Refining a helical minibinder against a Variovorax HepT-like protein

The target was a HepT-like domain-containing protein from Variovorax. Its binding site spanned several helices and neighboring loops, mixing aromatic patches with polar and charged side chains.

Target sequence: MADHILQTLLLSKAQDVERALEVMLEADAKQRKVKANHPDSYDESFHAAGIAQHIQGIYTQIESLIKQAIEQTDGKLPKSETWHQDLIRLASTATSDRGPLLDAAGTRSLKEVLGFRHIARSNYAGELDPPRVFEHIANTVAAVGAAVTGVRRMFDPSDAPPDKASERDV

Starting minibinder, 81 residues: SEKNSRKFKTLALILQQTAKNYKESLEDILYQLKAAGSGDKEAIKKAKKKAEKVEKEFLANAKDIIKRMKEVVKKEIKESQ

In silico complex, binder last:
Amino acid sequence: MADHILQTLLLSKAQDVERALEVMLEADAKQRKVKANHPDSYDESFHAAGIAQHIQGIYTQIESLIKQAIEQTDGKLPKSETWHQDLIRLASTATSDRGPLLDAAGTRSLKEVLGFRHIARSNYAGELDPPRVFEHIANTVAAVGAAVTGVRRMFDPSDAPPDKASERDV
Amino acid sequence: SEKNSRKFKTLALILQQTAKNYKESLEDILYQLKAAGSGDKEAIKKAKKKAEKVEKEFLANAKDIIKRMKEVVKKEIKESQ
Repeated sequence: MADHILQTLLLSKAQDVERALEVMLEADAKQRKVKANHPDSYDESFHAAGIAQHIQGIYTQIESLIKQAIEQTDGKLPKSETWHQDLIRLASTATSDRGPLLDAAGTRSLKEVLGFRHIARSNYAGELDPPRVFEHIANTVAAVGAAVTGVRRMFDPSDAPPDKASERDV
Repeated sequence: SEKNSRKFKTLALILQQTAKNYKESLEDILYQLKAAGSGDKEAIKKAKKKAEKVEKEFLANAKDIIKRMKEVVKKEIKESQ
């Protein structure tokens, strides 16, 4: 009933995060084709600025997804000025009502993307280092995968934590 | 020139991101205020102070980016002569 509606909305939000990642990867691929086929038209700063914009937007969408998932299951959210980091820590922690949303690898990747967001906000106006921006594409891919998998696992009994499965043993 | 056009487009993307950062900063302020609950005078005072700070930072950053965009236009005009 209400839980099914909230589940549908949360899974739809997870799909939106995957779509945002696909849009970034498509934009990156298009710029790589420009570099290869039309090098005189290729602008590395423009390429990097666009990717940095996508990464920051994707981080915001992952954060919104995790906030909604945690609020729906735990009933409260971090309140401190360090709430971005507190949210990630909470997402990596199991509760009585859910397993961890992020495994250790996913937690590391999301922290890297958060760190990039801080750097990008501090180095506006063309001061972003393109190699540093491009390095975060992989971290962003990993962070999206981890967050989406974690949310989907909440609603798929076949992906339930092993300790729930062991309760029915013999 | 194409070089000036690409530089202008890059600055335009940076200006756009600067506005998004301002929006996100205001959303963080609203989140903190909602978390504190209605009628918390100290939280309201903090929110007002933070909102003024982020607005000032946004306006300064936007002005700098616009100045750089104007310089690109001036350079293009000079090259057209």

All structures and binding effects here were predicted from computer-generated interfaces, and none was measured. Each design added binder replacements to the current lead, the best sequence up to that point, and was compared with it.

Taken on its own, L13->T was predicted to disfavor binding. In the binder's first helix, L13 had rested against target F46 and A49, and with threonine the complex could not be modelled reliably. A smaller, more polar side chain probably covered this hydrophobic patch poorly.

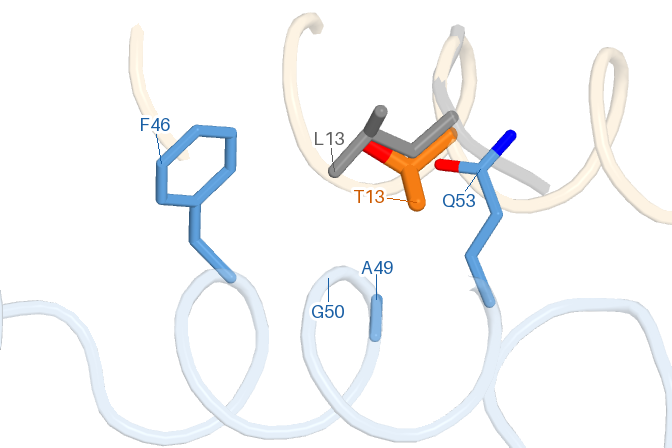
L13->T overlaid on the earlier pose, with the old side chain gray, the new one orange and target F46, A49 and Q53 blue. Throughout, dashed lines are the polar contacts of just the one model drawn; the text goes by what most predictions agree on, which may be fewer bonds.

With K20->R + E24->M, predicted binding deteriorated. Binder K20 had only grazed target Q53, whereas E24 had hydrogen-bonded to target T60 and formed salt bridges with R117 and R121. No dependable pose emerged. Losing the acid was a plausible cause, though the replacements were not separated.

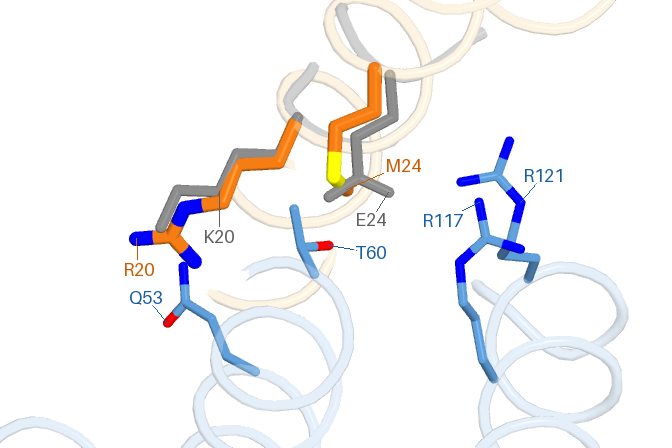
K20->R + E24->M overlaid on the earlier pose, near target Q53, T60, R117 and R121.

After R6->Y + Q17->H, affinity was expected to decrease. Binder R6 had paired with target D43 and hydrogen-bonded to the D40 backbone, while Q17 had lain against target Q53 and Q56, hydrogen-bonding to the latter. The new design's placement was uncertain, and either ring could have disrupted these polar contacts.

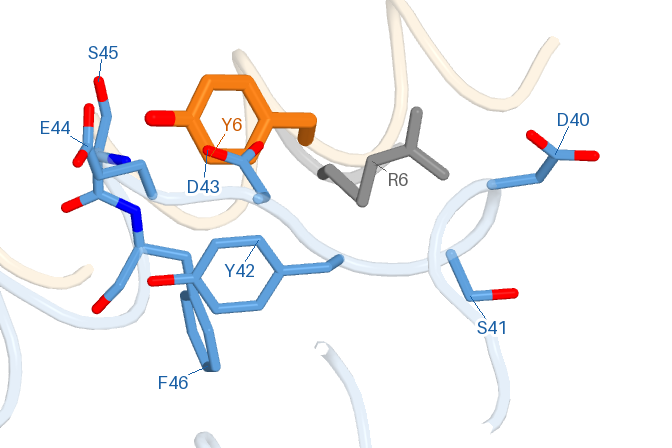
R6->Y overlaid on the earlier pose, near target D40, D43 and F46.

Under N21->Q + I65->H, the modelled interface became weaker. Binder N21 had touched target R121 and made a backbone hydrogen bond with it, and I65, in the second helix, had brushed target Y124. Without a trustworthy pose, the contacts could not show which change mattered.

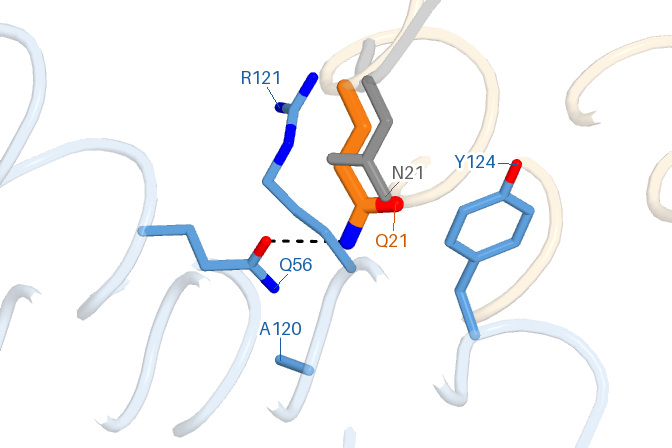
N21->Q beside target Q56, R121 and Y124.

When I14->V + E24->R was introduced, the predicted complex was weaker and its geometry unresolved. Binder I14 had leaned on target A125, which valine might reach less well. Arginine at binder position 24 would face target R117 and R121, probably turning attraction into repulsion.

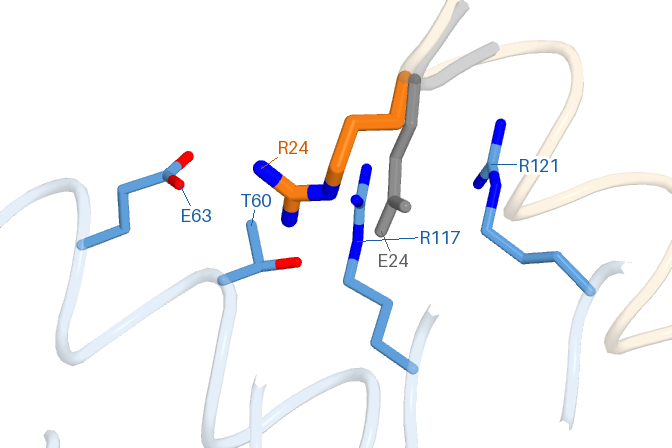
E24->R overlaid on the earlier pose, near target T60, R117 and R121.

Taken together, T10->S + Q32->F appeared to disfavor binding in the model. Binder T10 had only skimmed target D43, S45 and F46, but Q32 had hydrogen-bonded to the target backbone at K79 and S80. A phenylalanine side chain cannot make such bonds, although no reliable structure showed what it did instead.

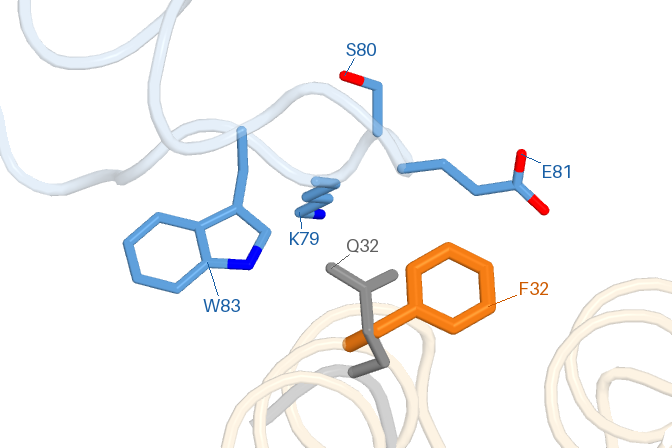
Q32->F beside target K79, S80, E81 and W83.

With S25->D, predicted binding improved over the current lead, still the starting sequence. The serine's hydrogen bond to target R121 became a salt bridge, and binder D28 gained contact with target W83. A second acid beside binder E24 seemed to suit the target's pair of arginines. This design became the current lead.

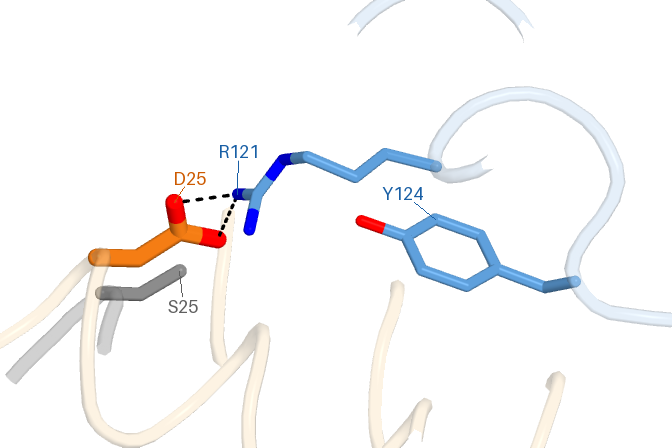
S25->D beside target R121 and Y124.

After R6->N + N61->H, affinity was expected to increase. Binder N6 still touched target D43 but gave up the salt bridge, and H61 lay against target Y124 as the asparagine had. Binder E2 gained packing and a hydrogen bond with target S41, while Q17 lost its bond to target Q56. The histidine ring may have suited the tyrosine better, but neither replacement could be credited alone. Both were carried forward.

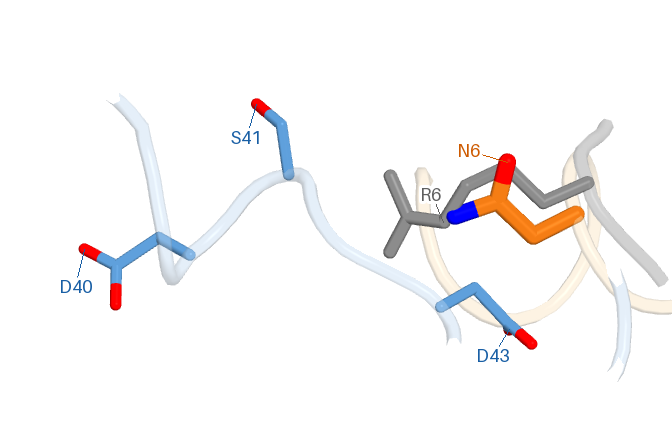
R6->N beside target D40, S41 and D43.

Under K20->H, the computed interface became weaker. Neither side chain made a lasting contact with the target, so the contacts did not explain the result. Histidine's lower tendency to form helices was one possibility.

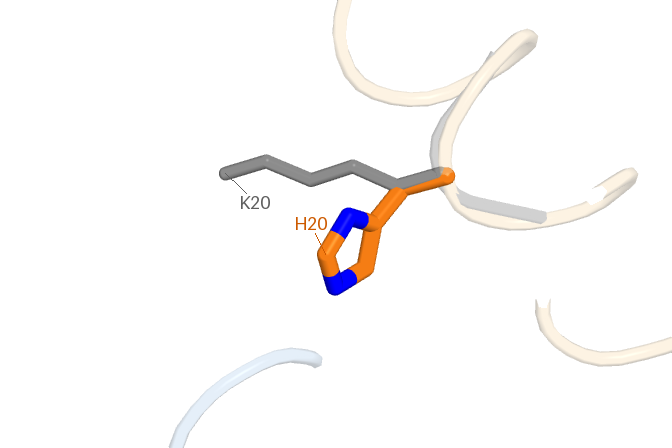
K20->H, with no target residue near enough to be drawn.

When Y31->R was introduced, the complex was predicted to be weaker. Binder Y31 had nestled against target K67, L77 and W83 and hydrogen-bonded to the P78 backbone. Arginine lost these contacts and put a positive charge near K67, probably a further cost. Binder E24 also lost its salt bridge to target R121.

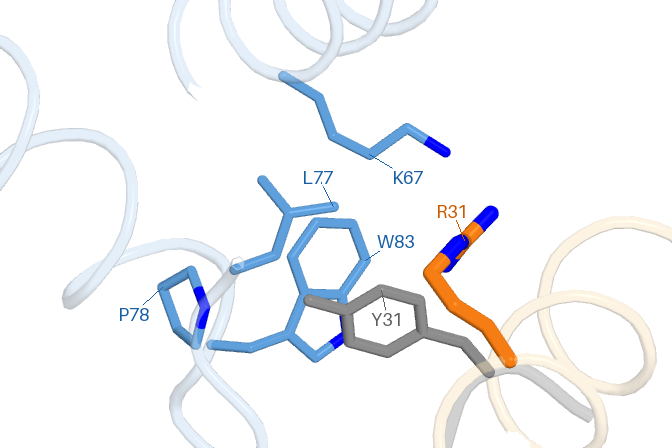
Y31->R among target K67, L77, P78 and W83.

As a pair, Q17->M + D28->S was predicted to disfavor binding strongly. Binder position 17 shifted from target Q56 to A52 and Q53. Binder D28 had lightly touched target W83 and H84, and serine grazed only W83. Binder Y31 also lost contact with target K67. These modest shifts did not fully explain so large a drop.

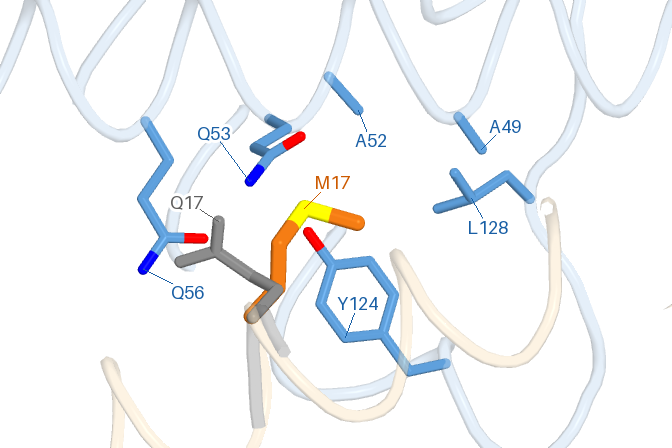
Q17->M beside target A52, Q53 and Q56.

With Y31->I, modelled binding deteriorated versus the current lead. Isoleucine scarcely reached target K67 and kept none of the tyrosine's other contacts. Binder E24 and Q32 also lost their bonds to target R121 and S80, respectively. Since both arginine and isoleucine fell short, this spot seemed to prefer tyrosine's broad ring and hydroxyl.

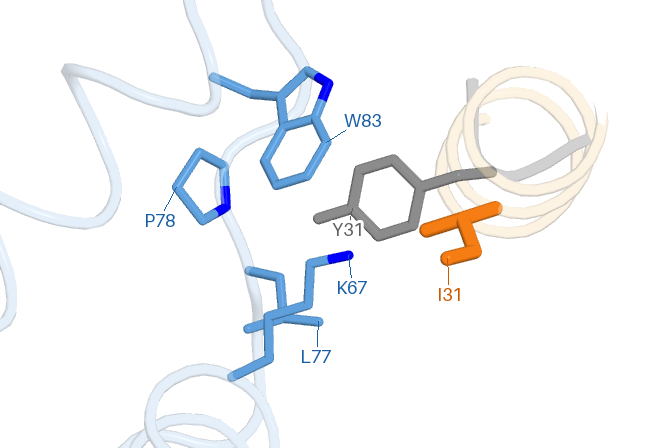
Y31->I among target K67, L77, P78 and W83.

After Q32->L + A35->W, affinity was expected to stay about the same. Binder position 32 traded a hydrogen bond to the target S80 backbone for packing against E81, and W35 rested on target K79 as alanine had. Binder D28 gained a hydrogen bond to target H84, and binder R68 a salt bridge to target E127. Gains and costs may have balanced, and neither replacement was kept.

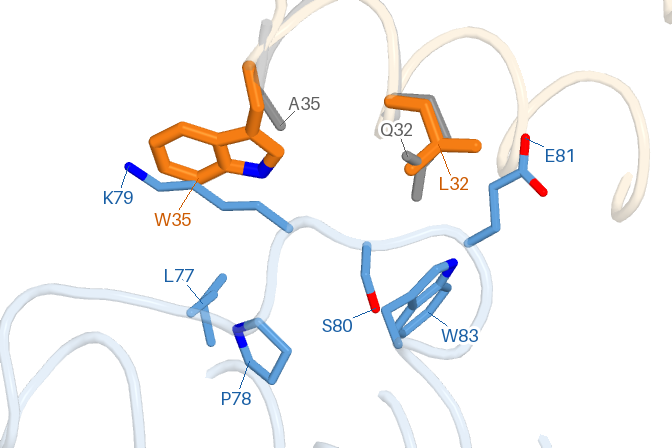
Q32->L + A35->W beside target K79, S80 and E81.

Under N6->Y + H61->W, the predicted interface became far weaker. Binder N6 had touched target D43 and H61 had touched target Y124, but with the larger rings the binder could not be placed with confidence. Crowding at either site was possible. Tyrosine at position 6 had now featured in two unfavorable designs, though never alone.

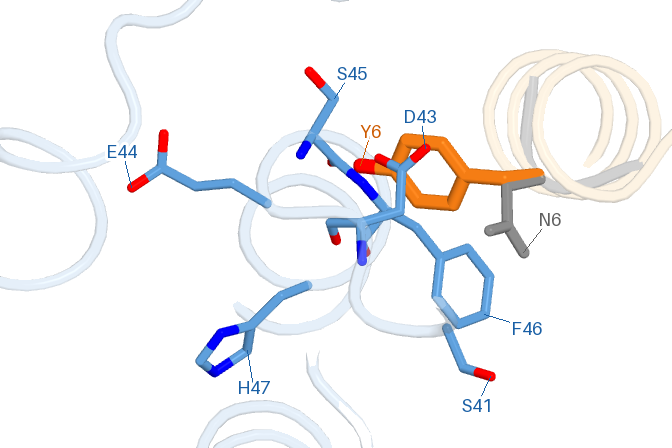
N6->Y overlaid on the earlier pose, near target S41, D43 and F46.

When L13->I + Q32->V was introduced, the modelled complex was tighter. Binder I13 kept contact with target F46 and A49 and added Q53. It was branched like the earlier threonine but fully nonpolar, which probably suited the patch. Binder V32 exchanged the bond to target S80 for packing against E81, and binder D28 bonded to target H84. Those two changes had also appeared in the neutral L32 design, so they might not explain the gain. Both replacements entered the current lead.

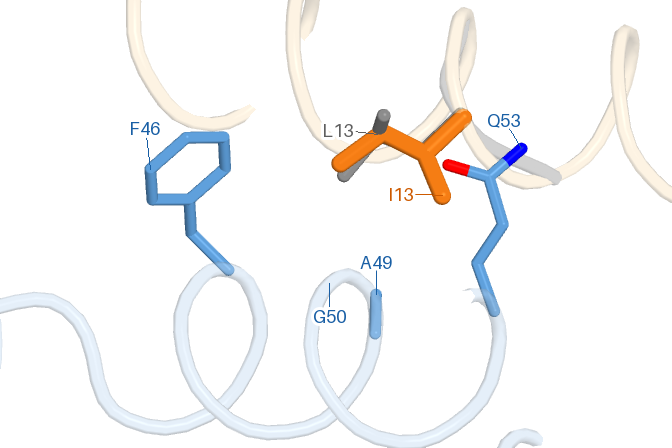
L13->I beside target F46, A49 and Q53.

Taken together, E2->D + E24->Q was predicted to disfavor binding. The shorter binder D2 lost hold of target S41. Binder Q24 made only a hydrogen bond to target R117, giving up the salt bridges and the bond to T60, and binder V32 left target E81. Every design that removed E24 had fared worse, although each carried a second replacement.

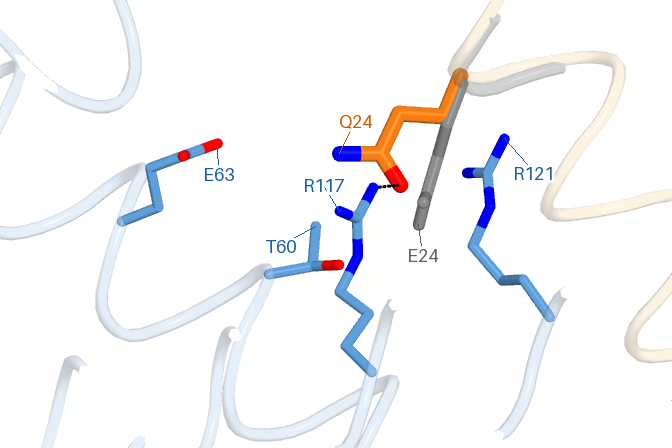
E24->Q beside target T60, R117 and R121.

With I14->H + I65->L, computed binding improved over the current lead. Both isoleucines had contacted target Y124. Binder H14 instead reached target A49, A125 and G126, while L65 covered target Y124 and A125. Binder D64 also settled against Y124, though D28 lost its packing with target W83. Broader coverage of the Y124 loop plausibly helped, and both replacements were kept.

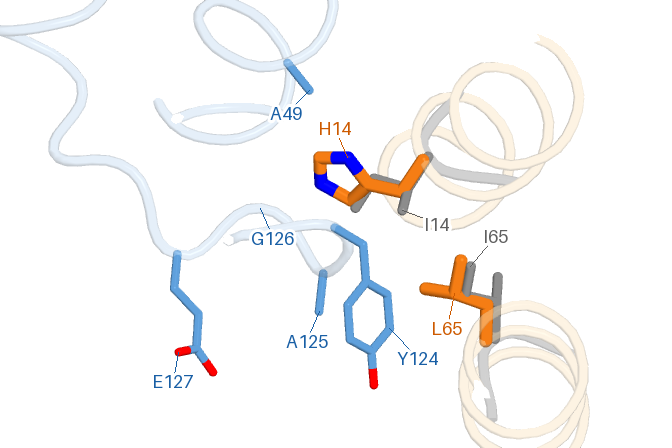
I14->H + I65->L beside target A49, Y124, A125 and G126.

After I13->A + L65->A, affinity was expected to fall sharply. Binder A13 retained only target Q53, and A65 had no persistent partner. Binder E2 lost target S41, and H14 lost target A49. New contacts from binder N6 to target D43 and F46, and from T10 to target A49, did not compensate. Alanine probably left both hydrophobic patches poorly covered, and the design was dropped.

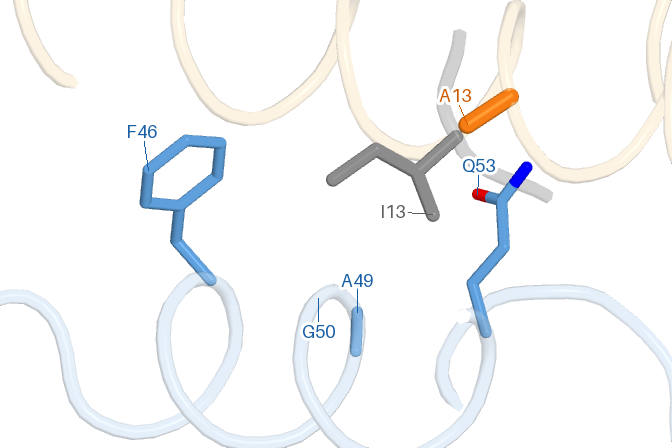
I13->A beside target F46, A49 and Q53.

The best design overall carried R6->N + L13->I + I14->H + S25->D + Q32->V + N61->H + I65->L and was predicted to bind far better than the start.

Final sequence: SEKNSNKFKTLAIHLQQTAKNYKEDLEDILYVLKAAGSGDKEAIKKAKKKAEKVEKEFLAHAKDLIKRMKEVVKKEIKESQ

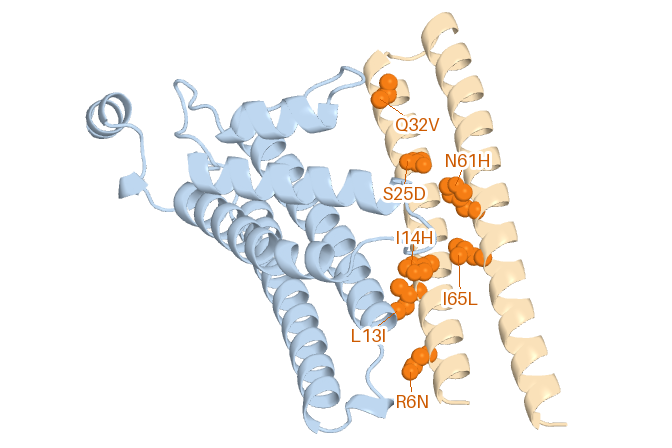
The final complex, with the target pale blue, the binder pale orange and side chains that differ from the start as orange spheres.

The predictions favored a binder whose first helix carried most of the interface. It presented a sizeable nonpolar residue at position 13 to target F46 and A49, acids at 24 and 25 to target R117 and R121, and tyrosine at 31 to target K67, P78 and W83. Binder Q16, Q17 and N21 supplied hydrogen bonds in between, while binder H14 and the second helix's H61, D64 and L65 covered the target's Y124 to G126 loop. Binder N6 and V32 were also favored, but like every retained replacement except D25, only as members of pairs.

The predictions argued against arginine or isoleucine at binder position 31, threonine at 13 and histidine at 20. With less certainty, because the changes came in pairs, they also discouraged removing the acid at 24, trimming 13 and 65 to alanine, replacing Q17 or D28, and placing large aromatic rings at 6, 32 or 61.